# Designing a minibinder against the ribonuclease VapC

The target is VapC, a ribonuclease from Pseudomonadota. Its binding site is largely helical, with some loop residues, and mixes nonpolar side chains with polar and charged ones.

Target sequence: MIAFDTNLLVRVLVNDHPEQVDVVRQLIASDSIFISRTVLLETEWVLRARYKKTRDQLSVFFTALLEIDNTVVEDAEAVSHALEWYAQGADFADALHLAACGKALMHTFDRDFCKAARNAGIAPEVRVWEL

The starting binder has 64 residues and three helices: RRRRERLIKFLKKLLENEENKEFLESVAEIFLIFNKRSEGKSSSKSFFVKVFKALLKVLKKKLS

Structure prediction before any mutation:
């Protein structure tokens, strides 16, 4: 099993560097791939901020990654929940943070923290501190 | 199952807009490369292999 850095995911999706893309494709063909939550977080930011990918495009890409047989995503069930909340409008970092809580109650100062997903009844409740 | 239905819904939504065509081709090609070694082994994964193969056919279809 090998792990991918953010750059490998970006190269294979954007397909803008033929030699590096060929390396990534060969690694995928020869080994199982581990992707951490922090790599997913950085990949979302890079693709959104630098390559102008939309929330809907990134939802498709990341959801497809979870369905790949040869790939292990860190805490895949939590990431799946985070992607559901992301599709509803949640910030990706906030969604990943909330999904990682397990039984722990999330506390926040941000009244908008995963708000759409919480209002839709698909995310855990949080404690919002309004001071 | 919920994740499968969600992915299909997202794919259909993106397909409604021609500007997503090149992006969806890229995702389909990536998915099929990643799943080449496991093709036909898992019922869930086999389903999405078929979906992405069909998607790629539709996206690359030319005037006859």
């Amino acid at each position: 099993m090998i792990a991918f850095d953010t750059n490998l995911l970006v190269r294979v999706l954007v397909n803008d560097h033929p030699e590096q893309v060929d390396v990534v494709r060969q690694l995928i063909a020869s080994d199982s791939i581990f992707i951490s939550r922090t790599v997913l977080l950085e990949t979302e930011w890079v693709l959104r901020a630098r390559y102008k990918k939309t929330r809907d495009q990134l939802s498709v890409f990341f959801t497809a990654l979870l369905e790949i047989d040869n790939t292990v995503v860190e805490d895949a069930e939590a990431v799946s929940h985070a992607l559901e909340w992301y599709a509803q409008g949640a910030d990706f970092a906030d969604a990943l943070h909330l999904a990682a809580c397990g039984k722990a109650l999330m506390h926040t100062f941000d009244r908008d923290f995963c708000k759409a997903a919480r209002n839709a009844g698909i995310a855990p409740e949080v404690r919002v501190w309004e001071l | 199952r919920r994740r499968r239905e969600r992915l299909i819904k997202f794919l259909k939504k993106l397909l409604e807009n021609e500007e997503n065509k090149e992006f969806l081709e890229s995702v389909a090609e990536i998915f099929l490369i990643f799943n080449k070694r496991s093709e036909g082994k898992s019922s869930s994964k086999s389903f999405f292999v078929k979906v992405f193969k069909a998607l790629l056919k539709v996206l690359k279809k030319k005037l006859s």

Every structure and effect on binding here is a computational prediction, not a measurement. Each step alters the parent, meaning the best design so far, and is compared with it.

## Step 1: S44R

Q: What happens when Ser44, in binder helix 3, becomes arginine?

A: The substitution is predicted to be harmless, and the parent stays. Ser44 only grazes target Glu67. Arginine could in principle pair with that acid, but it forms no lasting contact.

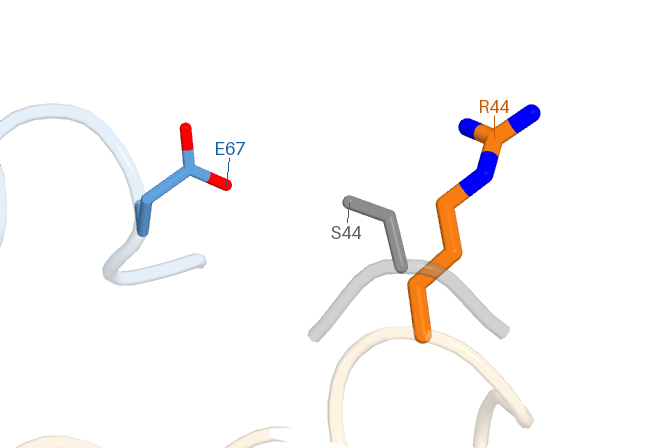
S44R beside target Glu67, with the old side chain gray, the new one orange and target residues blue. Here and below, any dashes link polar atoms that lie close in one sampled model; the text follows the consensus of the predictions, so the two can differ.

## Step 2: K45R

Q: Does the kind of positive side chain matter at binder position 45, in helix 3?

A: The predicted effect is neutral, so the parent is kept. Lys45 lies against target Asp69 and forms a salt bridge with it. Arginine keeps the contact without the bridge, suggesting that this charge pair contributes little.

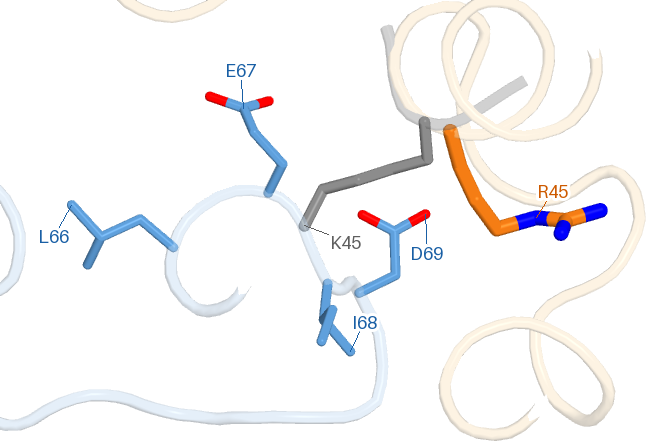
K45R with target Leu66, Glu67, Ile68 and Asp69.

## Step 3: F48M

Q: How does methionine compare with Phe48 in binder helix 3?

A: It is predicted to improve binding, and F48M joins the parent. Phe48 rests against target Glu67, whereas Met48 has no consistent partner. Elsewhere, binder Arg3 gains a salt bridge to target Glu77. A bulky ring may be a poor neighbor for the acid, though the contacts leave the cause uncertain.

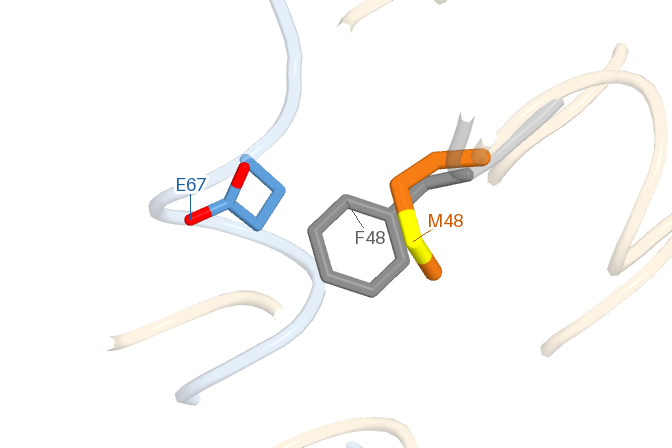
F48M beside target Glu67.

## Step 4: R1F

Q: What does phenylalanine do in place of the binder's first residue?

A: The substitution is predicted to be harmless and is not retained. Neither arginine nor phenylalanine engages the target from this terminal loop, which probably explains the indifference.

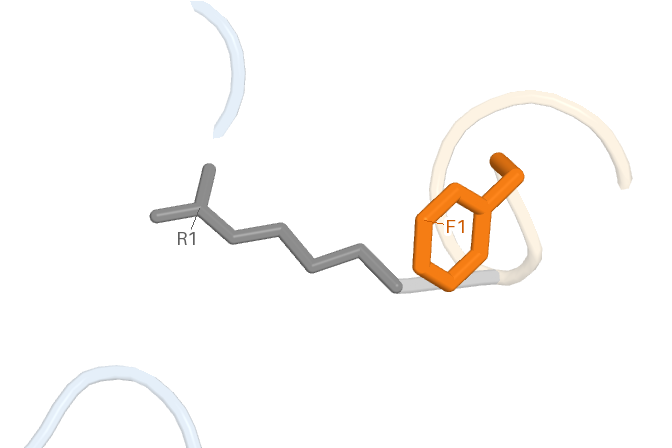
R1F with the old binder overlaid on the new pose and no target residue near enough to draw.

## Step 5: L14Q and S26Q

Q: How does the binder fare with glutamine at both Leu14 in helix 1 and Ser26 in helix 2?

A: The predicted effect is negative, and the parent stays. Leu14 covers target Asp56, Gln57 and Val60, while Gln14 reaches only Asp56. Ser26 just brushes target Leu13; Gln26 contacts Leu13 and Asn15 and hydrogen-bonds to the Val12 backbone. Lost nonpolar cover over Val60 may outweigh these gains, but neither substitution is tested alone.

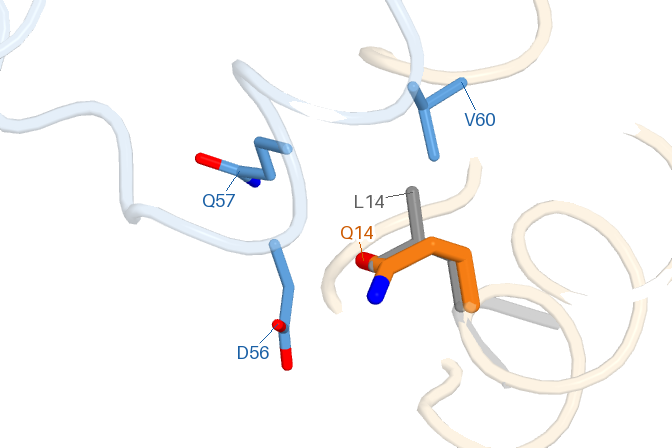
L14Q with target Asp56, Gln57 and Val60.

## Step 6: K13Y

Q: What follows when tyrosine replaces Lys13 in binder helix 1?

A: Predicted binding is about the same, so lysine remains. Lys13 lies against target Asp56 and forms a salt bridge, whereas tyrosine hardly reaches it. Binder Arg3 also picks up target Thr63. The bridge appears dispensable.

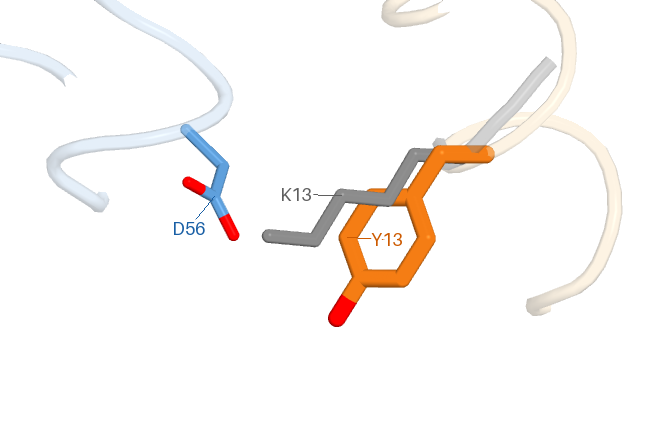
K13Y beside target Asp56.

## Step 7: L7A and K45L

Q: What comes of alanine at binder position 7, in helix 1, together with leucine at position 45?

A: The pair is predicted to be very harmful and is discarded. In the parent, Leu7 sits against target Val60, Thr63 and Ala64, and Lys45 pairs with Asp69. The variant cannot be placed reliably, so its contacts are unknown. Since step 2 loses the Asp69 bridge without cost, shrinking Leu7 is the likelier cause, although leucine beside an acid could also hurt.

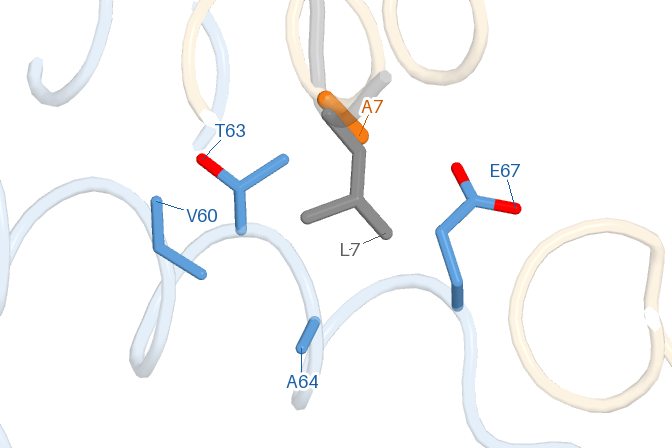
L7A with target Val60, Thr63, Ala64 and Glu67.

## Step 8: R3I

Q: How does isoleucine perform in place of Arg3, early in binder helix 1?

A: It is predicted to be helpful, and R3I is carried forward. Arg3 forms salt bridges with target Glu67 and Glu77, hydrogen-bonds to the Leu66 backbone, and touches Leu66 and Ser80. Ile3 gives up the polar bonds and nestles against Leu66, Glu67 and Ser80. Binder Arg6 meanwhile gains a hydrogen bond to the Ser80 backbone and loses its bridge to Glu84.

Exposed salt bridges compete with water, so a compact nonpolar group beside Leu66 may be worth more.

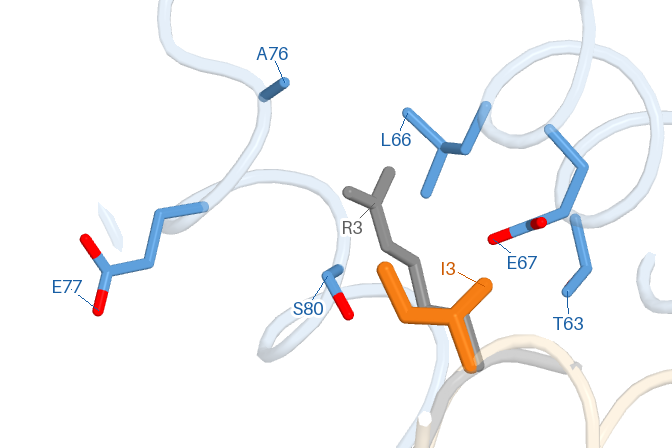
R3I with target Thr63, Leu66, Glu67, Ala76, Glu77 and Ser80.

## Step 9: R6K

Q: What changes when Arg6 in binder helix 1 becomes lysine?

A: The predicted effect is neutral, and the parent stands. Arg6 hydrogen-bonds to target Ser80, including its backbone, and leans on Glu84. Lysine loses the Ser80 bonds but forms a salt bridge with Glu84, while the backbone of binder Arg4 bonds to target Glu67. These polar arrangements seem interchangeable.

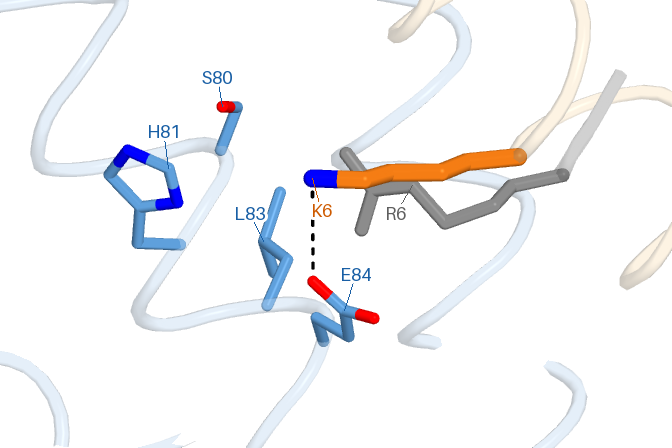
R6K with target Ser80, His81, Leu83 and Glu84.

## Step 10: L14N and N20K

Q: What is the result of asparagine at binder position 14 plus lysine at position 20, in helix 2?

A: Together they are predicted to impair binding severely, and both are dropped. The parent's Leu14 covers target Asp56, Gln57 and Val60, and its Asn20 hydrogen-bonds to Gln57. No trustworthy arrangement emerges for the variant. As in step 5, a polar amide at 14 accompanies a decline, hinting at a need for nonpolar bulk, but N20K may share the blame.

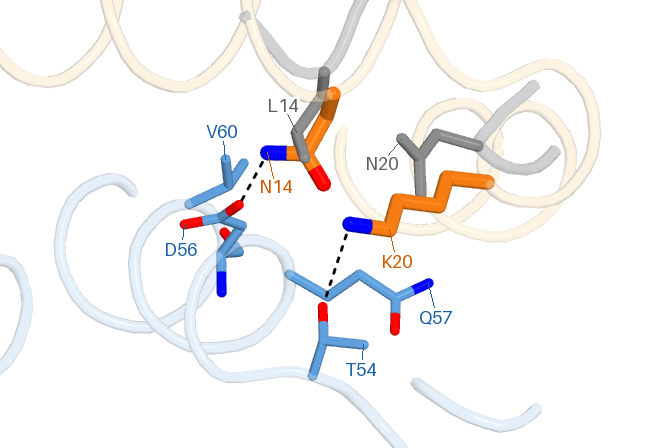
L14N and N20K with target Thr54, Asp56, Gln57 and Val60.

## Step 11: F23S

Q: What does serine do in place of Phe23 in binder helix 2?

A: The predicted effect is strongly negative, so phenylalanine stays. Its ring spans target Leu13, Lys53, Gln57 and Val60. Serine hydrogen-bonds to Lys53 and still touches Gln57, but loses Leu13 and Val60. Binder Val27 gains contact with Val60, yet neither gain seems to replace the ring's broad nonpolar surface.

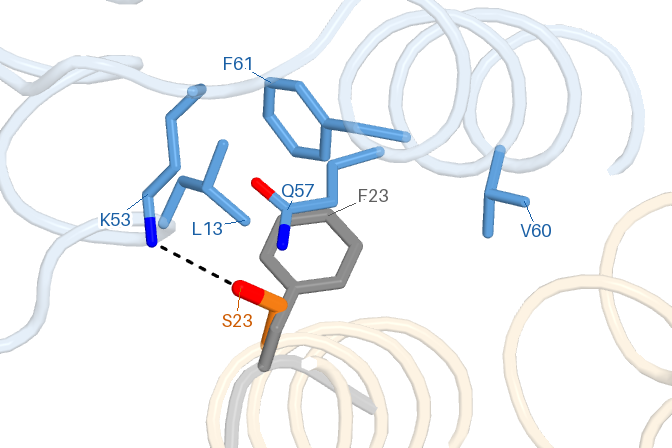
F23S with target Leu13, Lys53, Gln57, Val60 and Phe61.

## Step 12: I33Y and F34L

Q: How do tyrosine at 33 and leucine at 34 work together in binder helix 2?

A: They are predicted to improve binding, and both enter the parent. Binder Ile33 touches target Arg25 and Ile28; tyrosine keeps only Arg25. Binder Phe34 touches target Ile28, Ile33 and Ile68; leucine keeps only Ile28.

Elsewhere, binder Phe31 gains target Phe61 and Leu65, and binder Leu11 gains Val60. Binder Phe10 and Phe23 lose Val60, and Leu7 loses Glu67. The helix may be settling better into the nonpolar surface, but neither substitution can be credited separately.

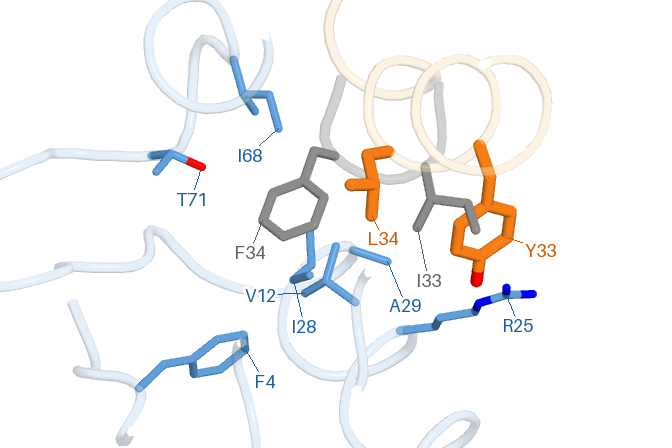
I33Y and F34L with target Phe4, Val12, Arg25, Ile28, Ala29, Ile68 and Thr71.

## Step 13: I30V

Q: What is the effect of shortening Ile30 to valine in binder helix 2?

A: It is predicted to be harmless, and the parent is unchanged. Isoleucine touches target Val12 and Leu13, while valine retains Val12 alone. A slightly smaller nonpolar group apparently suffices.

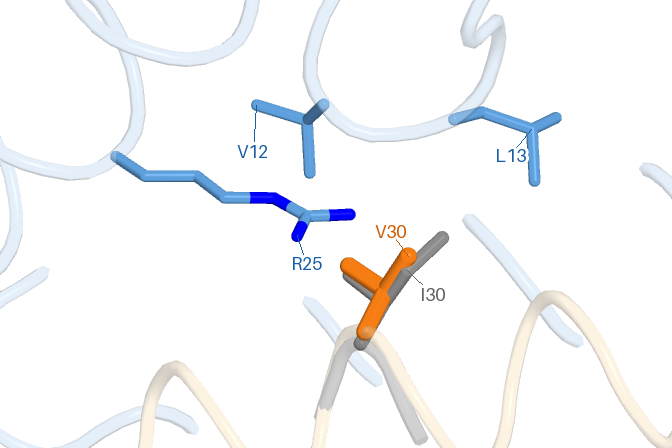
I30V with target Val12, Leu13 and Arg25.

## Step 14: K13E

Q: What happens when the charge at binder position 13 is reversed?

A: The substitution is predicted to be harmful and is rejected. The salt bridge to target Asp56 disappears, glutamate finds no stable partner, and binder Phe10 loses target Thr63. Tyrosine also gives up the bridge in step 6, without penalty, so repulsion between the acids is the more plausible explanation.

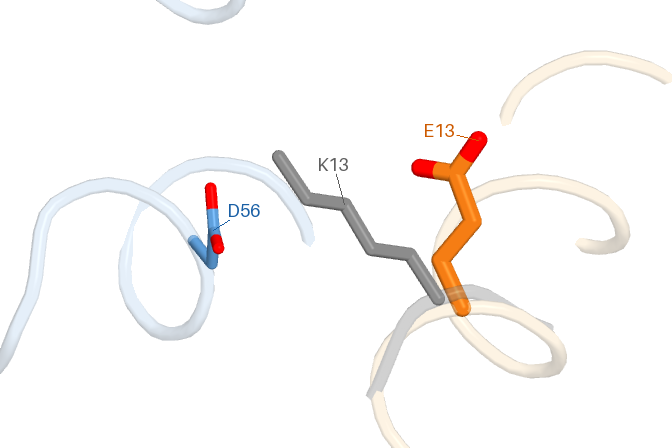
K13E beside target Asp56.

## Step 15: F31Y and S38Y

Q: How does the binder respond to tyrosine at both Phe31 in helix 2 and Ser38 in the following loop?

A: The predicted effect is strongly negative, and the parent is kept. Phe31 lies against target Phe61, Ala64, Leu65 and Ile68, whereas Tyr31 touches Glu67 and Ile68. Ser38 only skims target Asp69, while Tyr38 presses against it and forms a hydrogen bond.

Binder Leu11, Arg37 and Met48 lose contacts, while Phe10 and Phe23 regain target Val60 and Asn35 bonds to the Asp69 backbone. Burying a hydroxyl is costly, which may push ring 31 off its nonpolar patch, though S38Y could contribute.

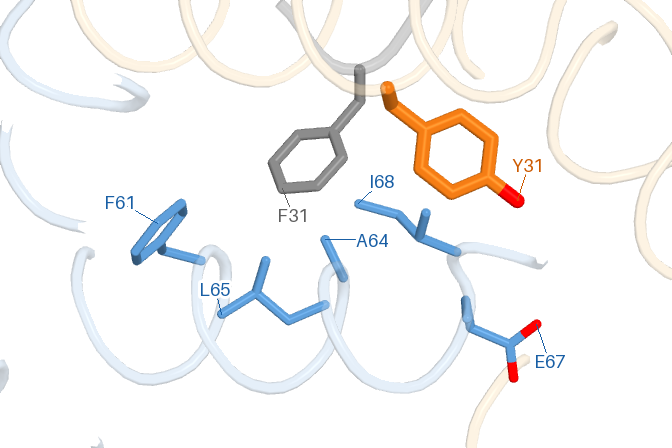
F31Y with target Phe61, Ala64, Leu65, Glu67 and Ile68.

## Step 16: S44R

Q: What does arginine at binder position 44 do in the current parent?

A: Predicted binding is again essentially unchanged, and serine stays. Neither side chain holds a contact with the target, so this position appears peripheral.

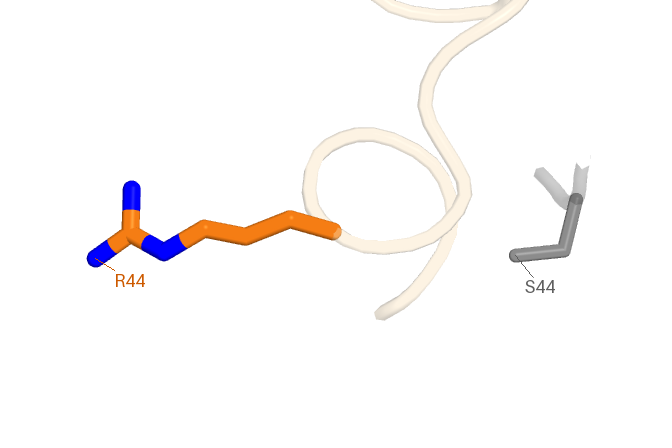
S44R with the old binder superimposed on the new pose and no target residue close enough to show.

## Step 17: F23M and F31Y

Q: What follows from methionine at 23 and tyrosine at 31 in binder helix 2?

A: The combination is predicted to be very harmful and is set aside. The parent's Phe23 meets target Leu13 and Gln57, and its Phe31 meets Phe61, Ala64, Leu65 and Ile68. The variant's placement is too uncertain to read contacts from. The result fits steps 11 and 15, but cannot show which replacement matters more.

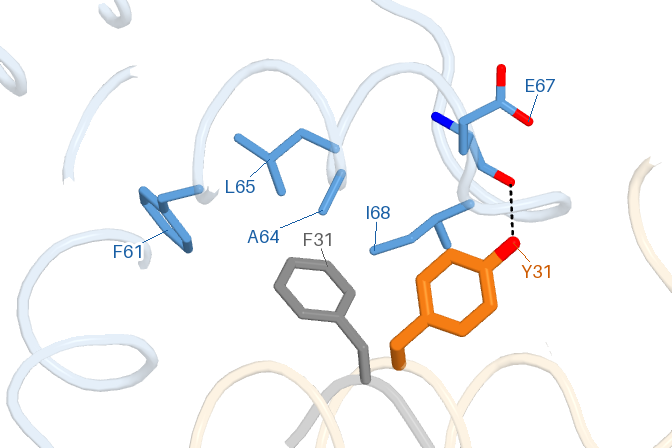
F31Y with target Phe61, Ala64, Leu65, Glu67 and Ile68.

## Step 18: V27L and F52Y

Q: What do leucine at 27 in binder helix 2 and tyrosine at 52 in helix 3 bring?

A: The predicted effect is positive, and both are carried forward. Val27 scarcely reaches target Leu13 and Val60, while the longer leucine settles against Val60 and Phe61. Either ring at 52 merely grazes target Ala64.

In helix 1, binder Ile3, Leu7 and Phe10 gain target Leu66, Glu67 and Val60 respectively. Ile3 loses Ser80, Leu7 loses Val60, and Lys13 eases away from Asp56. Better filling by Leu27 is a plausible cause, though it is not isolated.

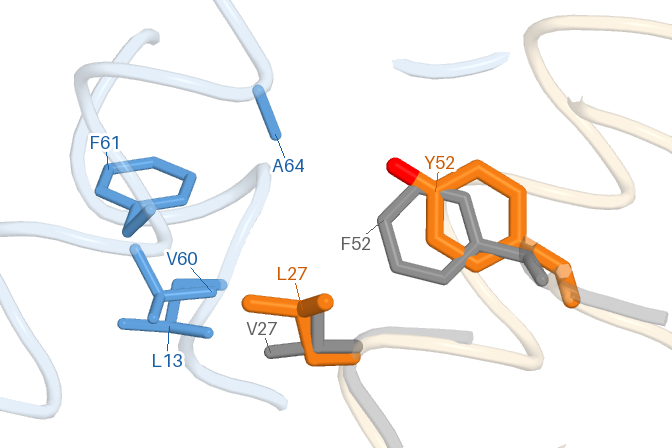
V27L and F52Y with target Leu13, Val60, Phe61 and Ala64.

## Step 19: R6G and N35V

Q: What happens with glycine at 6 in binder helix 1 and valine at 35 in helix 2?

A: The pair is predicted to be harmless, and the parent remains. Glycine loses Arg6's hydrogen bonds to target Ser80 and its salt bridge to Glu84, which is present again in this parent. Valine, like Asn35, only brushes target Ile68. Binder Lys13 gains contact with target Asp56, and Phe31 with Ile68. Arg6's bonds seem expendable, unless other changes compensate.

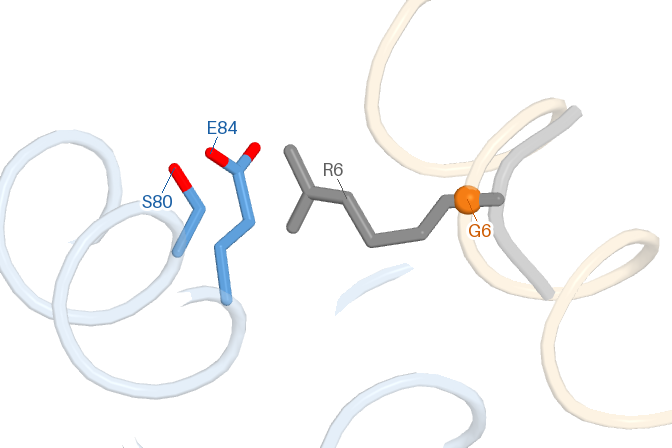
R6G with target Ser80 and Glu84.

## The final design

The best design comes from step 18 and carries R3I, V27L, I33Y, F34L, F48M and F52Y. Its interface is confidently modelled, and it is predicted to bind far better than the start.

Final sequence: RRIRERLIKFLKKLLENEENKEFLESLAEIFLYLNKRSEGKSSSKSFMVKVYKALLKVLKKKLS

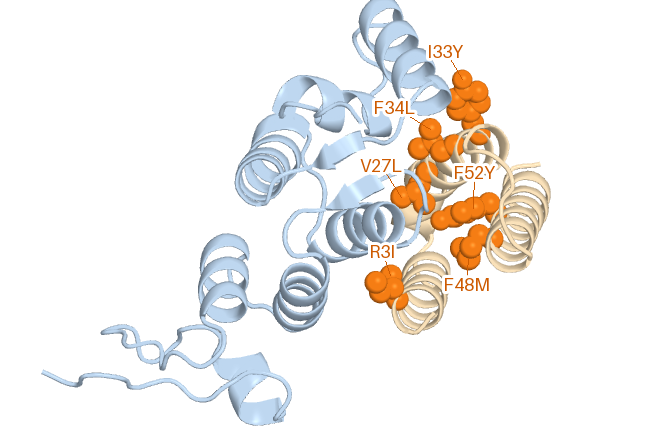
The final complex, with the target pale blue, the binder pale orange and side chains that differ from the start as orange spheres.

## What this target wants from a binder

The predictions favor nonpolar cover over target Leu13, Val60, Phe61, Ala64, Leu65 and Leu66. From binder helix 2, that means phenylalanine at 23 and probably at 31, with leucine at 27. From helix 1, it means isoleucine at 3 and probably leucines at 7 and 14. Binder Phe10 and Leu11 also cover Val60 but are untested.

Toward the edges, the predictions favor binder Tyr33 and Leu34 as a pair by target Arg25 and Ile28, and methionine over phenylalanine at 48. Binder positions 1, 6, 30 and 44 tolerate the changes tried, and individual salt bridges appear to add little.

The predictions argue against serine at binder position 23 and an acid at 13, facing target Asp56. On the weaker evidence of paired substitutions, they also disfavor alanine at 7, polar amides at 14 and tyrosine at 31.